# Side-chain swaps in a nanobody designed against a BolA family regulator

The target was a BolA family transcriptional regulator from Alphaproteobacteria.

Target sequence: MEKSRLIEEKIRNVLAPVWLDVINESHLHKGHRGDDGSGESHFKLIVVSSAFEGLGRIQRHKLVHKVIDSTSMNIHALSIEAYSPEEKPSK

Starting nanobody, numbered sequentially along its chain: DVQLQESGGGLVQAGGSLRLSCAASGSVDDLLVMGWWRQAPGKEREFVARINLVRFTNLADSVKGRFTISIDSAENTLALQMNRLKPEDTAVYYCFAFDSSDYWGQGTQVTVSS

Predicted complex (target, then binder):
């Protein structure tokens, strides 16, 4: 299973997001620190979920990192944008 | 390792009420997310209700205004109060919890007759 699909599955099971983007950004870091040549080393997540209600930015990031353990999945970098539905990110 | 056990399911007429309980073997105060999911025959498991680590609650649109989720720390239980039940609410209801591992109960059947 590709890492992007595994990430998506894990996020959906725990956070039940109303919007989820899992973006593979590995090619943007080709040849740089953290590039392992796999094509699956760097990801960006945009997650809109009511699970984030009442949580500050740090708590949201900790929750997402508990759901997606970057070390065990061999992900070098995971960039997270976490919003509640009321925060309505642009677009 | 947290074990979850549901109770309170059963048969009820449309318009009626049921209260589901979920007993946890570990402290509910150590969990980051707790909630209820359900699965009707031939359908995928769907989200019903969640309470997060700062005790904000969320309900699926289909049950909003009818269901209430709560924690009883003294009894170490998670509860789902279900009012104005509809035949569409018929499903196996699963207690769910997360602390960095997923924990699921074995499920309790709720059947709503028309």
């Amino acid at each position: 299973m590709e890492k992007s699909r595994l990430i998506e599955e894990k996020i959906r099971n725990v956070l039940a997001p109303v919007w989820l983007d899992v973006i593979n950004e590995s090619h943007l870091h080709k040849g740089h620190r953290g590039d392992d040549g796999s094509g699956e080393s760097h990801f960006k997540l945009i997650v809109v979920s009511s699970a984030f209600e009442g949580l500050g930015r740090i708590q949201r990031h900790k929750l997402v990192h508990k759901v997606i353990d970057s070390t065990s999945m061999n992900i070098h970098a995971l960039s997270i944008e976490a919003y509640s539905p009321e925060e309505k990110p642009s677009k | 390792d947290v074990q979850l056990q549901e109770s309170g399911g059963g048969l009820v007429q449309a318009g009626g009420s049921l209260r589901l309980s979920c007993a946890a073997s570990g402290s509910v105060d150590d969990l980051l997310v707790m909630g209820w999911w359900r699965q009707a025959p031939g359908k995928e498991r769907e989200f019903v209700a969640r309470i997060n680590l700062v005790r904000f609650t969320n309900l699926a649109d289909s049950v909003k205004g009818r269901f209430t989720i709560s924690i009883d720390s003294a009894e170490n239980t998670l509860a789902l109060q279900m009012n104005r039940l509809k035949p569409e609410d018929t499903a196996v209801y699963y207690c769910f919890a997360f602390d960095s591992s997923d924990y699921w109960g074995q499920g309790t059947q709720v059947t709503v007759s028309s």

Every structure and binding outcome here came from computational prediction, and none was measured experimentally.

## Step 1: N58G

The binder's N58, in CDR2, lay against the target's S50 and hydrogen-bonded to it. Swapping it for glycine was predicted to boost binding, and N58G entered the baseline. G58 only grazed S50, but the binder's N52 gained contact with the target's A51. Removing the side chain may have let the loop settle more comfortably.

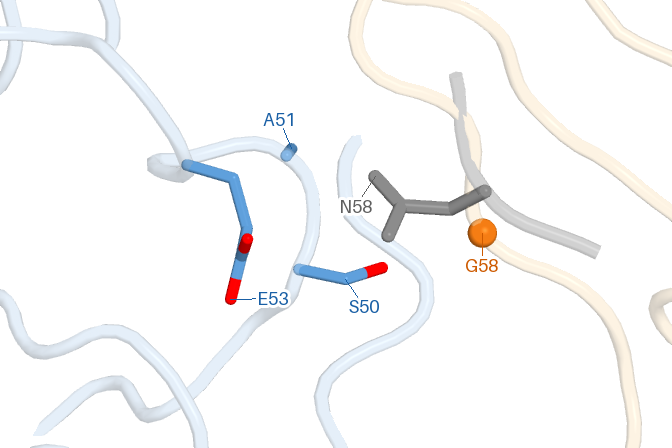
N58G near the target's S50, A51 and E53, with the old side chain gray, the new residue orange and target residues blue. In every panel, a dashed line is a polar contact in that particular model; only those that persist from model to model count as bonds in the text.

## Step 2: N52G

In CDR2, N52 touched the target's A51 and hydrogen-bonded to the backbone of A51 and E53. The calculation strongly disfavored glycine here, so the baseline stood. No reliable binding pose emerged. The asparagine's small polar side chain probably anchored CDR2 to the target's exposed backbone.

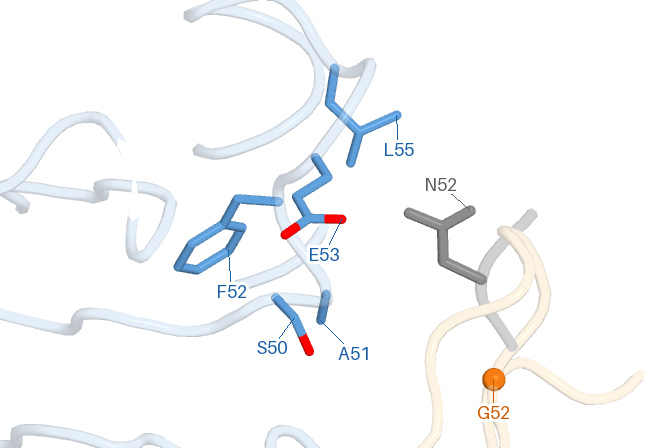
N52G beside the target's S50, A51, F52, E53 and L55.

## Step 3: F98L and S100F

Both swaps were in CDR3, where F98 rested against the target's V14, L63, K66 and V67, and S100 brushed K66. Predicted affinity was far lower, and the pair was dropped. The binder could not be placed with confidence. Leucine may have underfilled that largely hydrophobic patch, or the new ring at 100 may have crowded it.

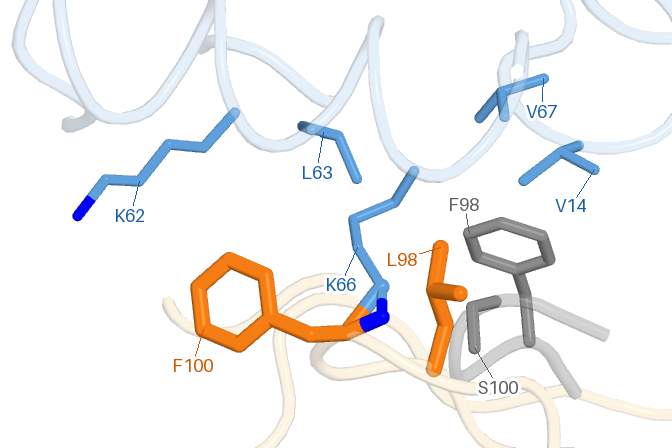
F98L and S100F with the target's V14, K62, L63, K66 and V67.

## Step 4: L32K

L32, in CDR1, leaned on the target's helical residues L63 and K66. Lysine was predicted to diminish binding and was not kept. K32 still met K66 but lost L63, so the likely cost was giving up a hydrophobic contact while placing positive charge beside another lysine.

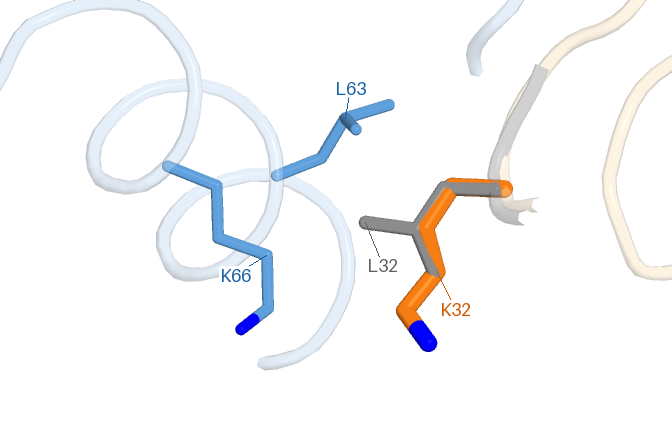
L32K next to the target's L63 and K66.

## Step 5: L32Y and F56N

L32 touched the target's L63 and K66, while F56, in CDR2, covered its E53 and G54. The calculation disfavored the pair, leaving the baseline unchanged. Y32 kept both partners, N56 kept only E53, and the binder's L53 lost the target's L55. Either swap might have loosened the fit.

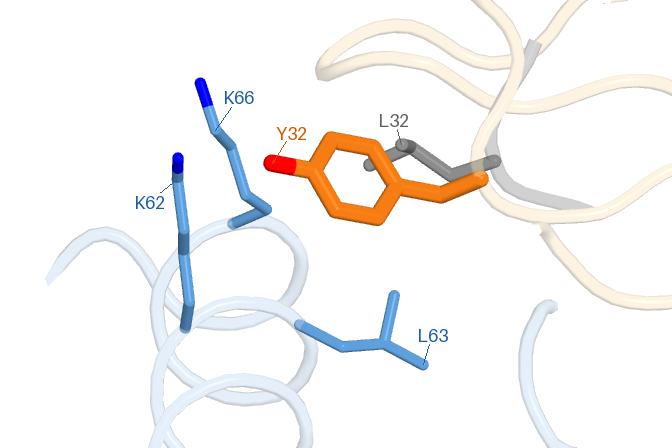
L32Y with the target's K62, L63 and K66.

## Step 6: G58P

The binder's G58 had only a faint contact with the target's S50. With proline, predicted affinity was lower, and glycine stayed. P58 reached the target's S50 and E53, but framework residue W37 lost the target's N13. A rigid ring here perhaps nudged the binder out of position despite the added local contact.

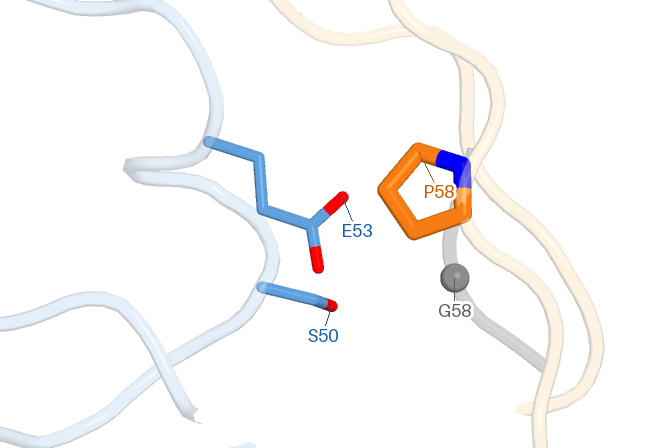
G58P facing the target's S50 and E53.

## Step 7: L53I and F98Y

The binder's L53, in CDR2, met the target's L55, and F98 sat against its V14, L63, K66 and V67. Together the swaps were predicted to diminish binding sharply and were discarded. No dependable pose was found. Tyrosine's hydroxyl may have suited the greasy patch poorly, though isoleucine's branching could also have disturbed CDR2.

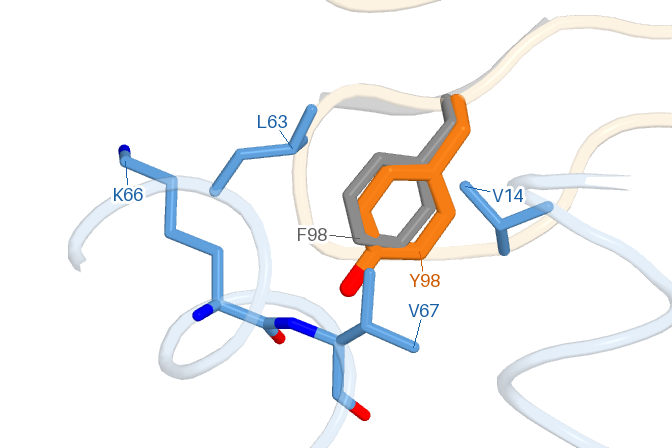
F98Y among the target's V14, L63, K66 and V67.

## Step 8: L53P

The binder's L53 rested on L55, in a target loop. Proline was favored by the calculation, and L53P joined the baseline. P53 kept L55 and also reached the target's L63. Its compact nonpolar ring plausibly suited these leucines while restraining the CDR2 backbone.

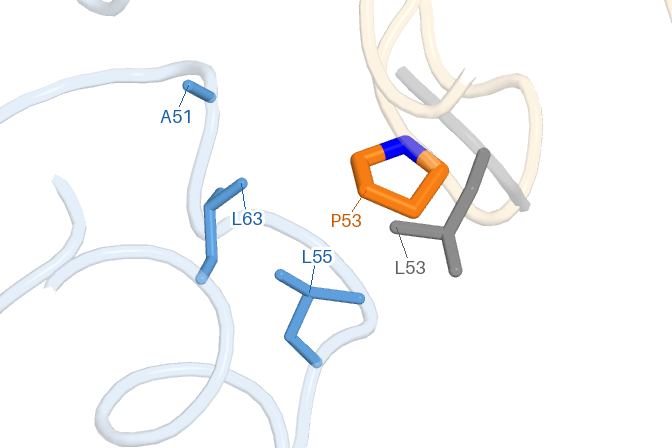
L53P near the target's A51, L55 and L63.

## Step 9: L32R and P53F

L32 contacted the target's L63 and K66, and P53 its L55 and L63. Predicted affinity was lower with this pair, and the baseline held. Both new residues lost L63, and R32 brought positive charge close to K66. The binder's R50 gained a hydrogen bond to the target's S49, but its V33, W37 and N52 lost contact with V14, R12 and A51, respectively. Repulsion and poorer packing probably both mattered.

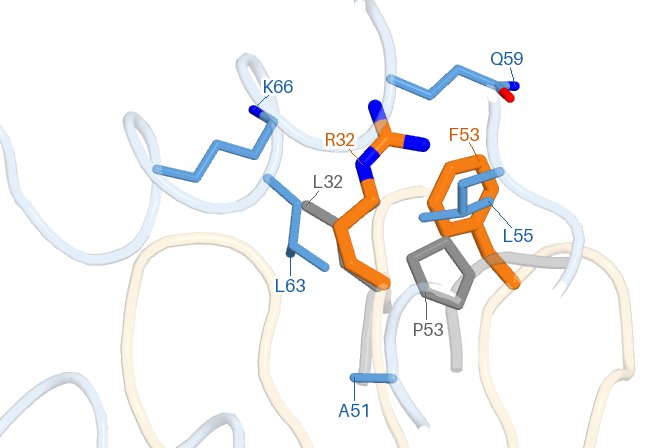
L32R and P53F with the target's A51, L55, Q59, L63 and K66.

## Step 10: F56S and G58N

F56 lay over the target's E53 and G54, and G58 skimmed its S50. The combination was heavily disfavored by the calculation and set aside. The predicted pose was unreliable, leaving no contacts to explain why. Asparagine at 58 had already fared worse than glycine, but this step could not separate its effect from the serine's.

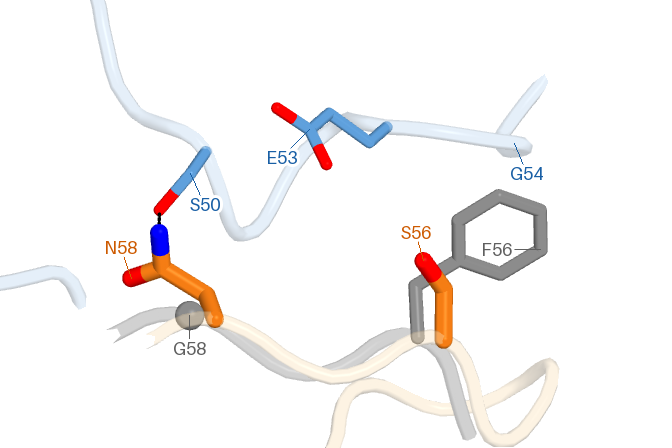
G58N and F56S beside the target's S50, E53 and G54.

## Step 11: R50V and N52W

R50, in CDR2, hydrogen-bonded to the target's S50 and L15 backbone and touched A51. N52 touched A51 too and bonded to the backbone of A51 and E53. Predicted affinity was much lower, and neither swap was kept.

The pose shifted: V50 met the target's A16, while W52 bonded to the V14 backbone and contacted L15, A16, S50 and A51. The binder's W37, P53 and V54 lost A16, L55 and G54, respectively. The new contacts apparently could not replace the original hydrogen-bond network.

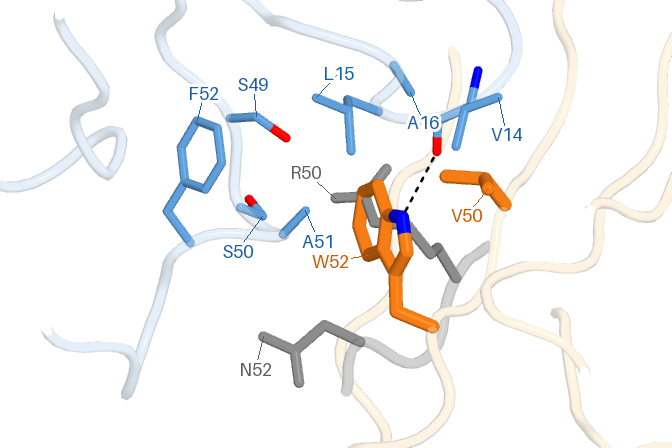
N52W and R50V with the target's V14, L15, A16, S49, S50, A51 and F52.

## Step 12: P53V and F96L

P53 touched the target's L55 and L63, and F96, in CDR3, its V14. These swaps were predicted to diminish binding, so the baseline remained. V53 merely grazed L55, and L96 grazed the target's N13 and V14. The binder's F98 regained L63, a contact that had lapsed, but V33 lost V14 and N52 lost A51. Looser hydrophobic packing was the likely cause.

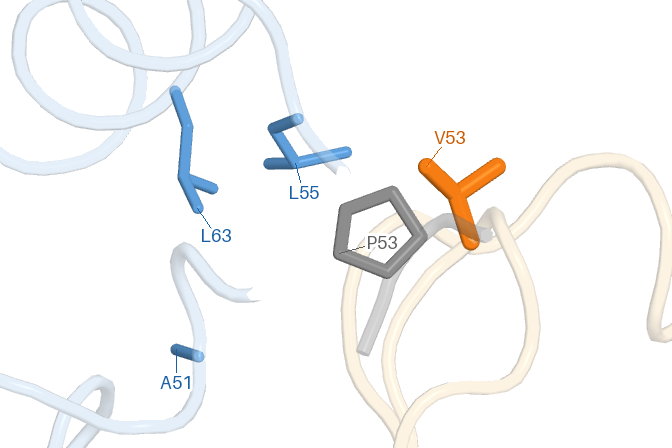
P53V near the target's A51, L55 and L63.

## Step 13: D99G and S100R

D99 and S100, in CDR3, each lightly touched the target's K66. The calculation disfavored the pair, which was dropped. Neither new residue held a lasting contact; the binder's F98 picked up the target's L63, while V33 lost V14. Removing an acid and adding a base near a lysine may have been electrostatically costly.

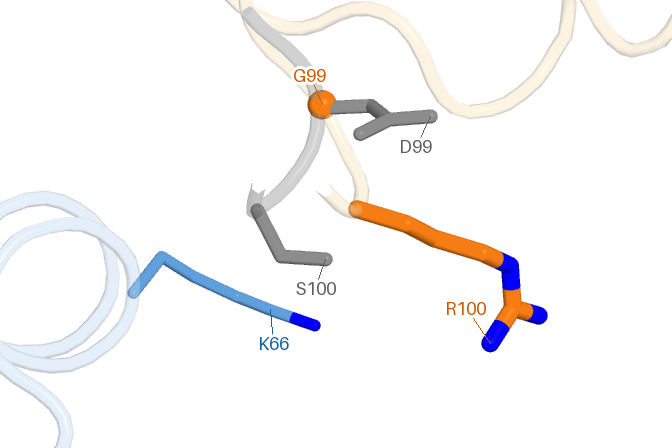
D99G and S100R beside the target's K66.

## Step 14: F98I

In the baseline, the binder's F98 contacted the target's V14, K66 and V67. Isoleucine was predicted to diminish binding greatly, and phenylalanine stayed. No trustworthy pose remained. This lone swap suggested that hydrophobicity was not enough and that the patch needed the ring's size and flat shape.

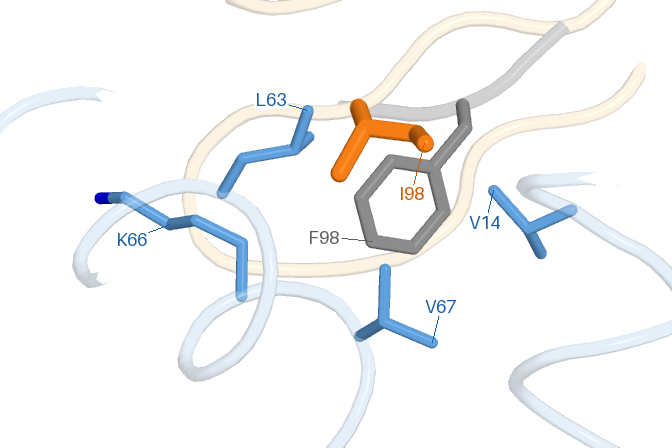
F98I among the target's V14, L63, K66 and V67.

## Step 15: D102N

D102, in CDR3, brushed the target's N13 and V14. Predicted affinity was essentially unchanged with asparagine, and the baseline kept aspartate. N102 only skimmed V14, suggesting that charge mattered little at this peripheral position.

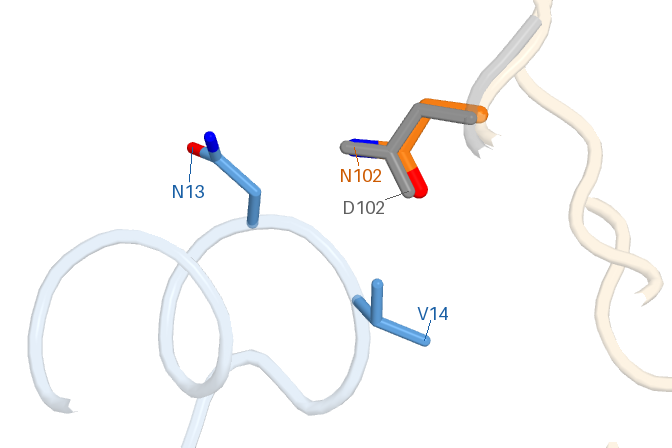
D102N near the target's N13 and V14.

## Step 16: V33L and F56S

V33, in CDR1, touched the target's V14, and F56 covered its E53 and G54. The calculation favored the pair, and both entered the baseline.

L33 reached the target's L63, while S56 touched and hydrogen-bonded to E53. The binder's F98 gained L63 and S100 gained K66, though W37 lost R12. Better hydrophobic filling, the new polar bond, or both may have helped. F56S had also appeared in step 10, so its effect there probably depended on the accompanying residues.

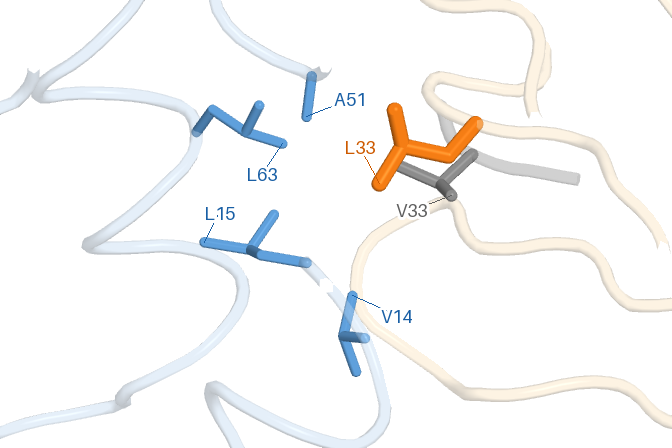
V33L with the target's V14, L15, A51 and L63.

## Step 17: R50Q and D102A

R50 bonded to the target's S50 and L15 backbone and touched A51, while D102 grazed its V14. Predicted affinity was higher, and both swaps were carried forward.

Q50 kept arginine's contacts and added a hydrogen bond to the target's S49, whereas A102 made no stable contact. The binder's L33 gained V14, L15 and A51; P53 lost L55, S56 lost a hydrogen bond to E53, and S100 lost K66. The shorter glutamine may have allowed closer packing, although its share could not be separated from the alanine's.

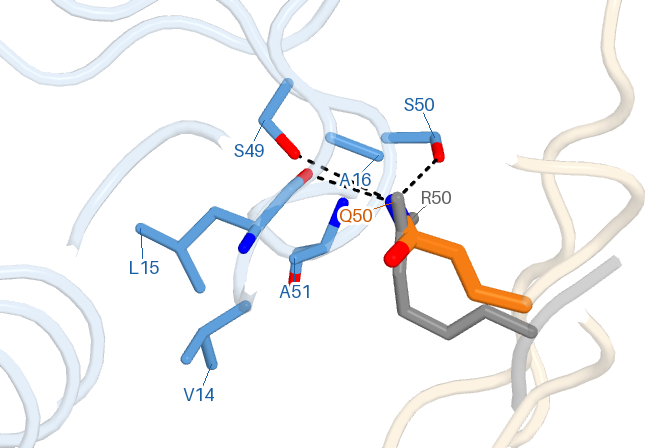
R50Q with the target's V14, L15, A16, S49, S50 and A51.

## What the predictions favored

The best design carried V33L, R50Q, L53P, F56S, N58G and D102A. Its predicted binding was far stronger than the starting nanobody's, and its interface was modelled with confidence.

Final sequence: DVQLQESGGGLVQAGGSLRLSCAASGSVDDLLLMGWWRQAPGKEREFVAQINPVRSTGLADSVKGRFTISIDSAENTLALQMNRLKPEDTAVYYCFAFDSSAYWGQGTQVTVSS

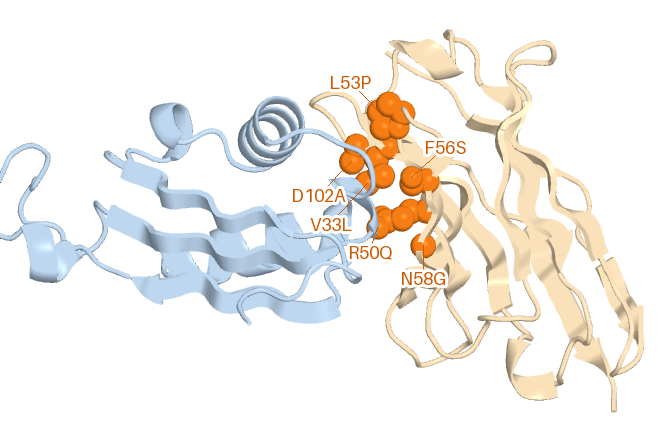
The final complex, with the target pale blue, the binder pale orange and side chains that differ from the start as orange spheres.

The predictions favored hydrophobic cover for the target's helices. Binder F98 spanned V14, L63, K66 and V67, and every design that replaced it fared far worse. Around it, binder L32 met L63 and K66, L33 met V14, L15 and A51, and F96 met V14. Framework residues W37 and F47 covered the target's A16, with W37 also reaching N13.

Along the target's S49 to E53 stretch, the calculation favored compact polar partners. Binder Q50 bonded to S49, S50 and the L15 backbone, N52 to the A51 and E53 backbone, and S56 to the E53 backbone. Binder V54 supplied nonpolar contact with G54 and L55. Proline at 53 and glycine at 58 were preferred without prominent final contacts, perhaps because they shaped CDR2.

The predictions argued against replacing the binder's F98 or N52, trading the polar pair at 50 and 52 for hydrophobic residues, putting proline at 58, or adding positive charge near the target's K66.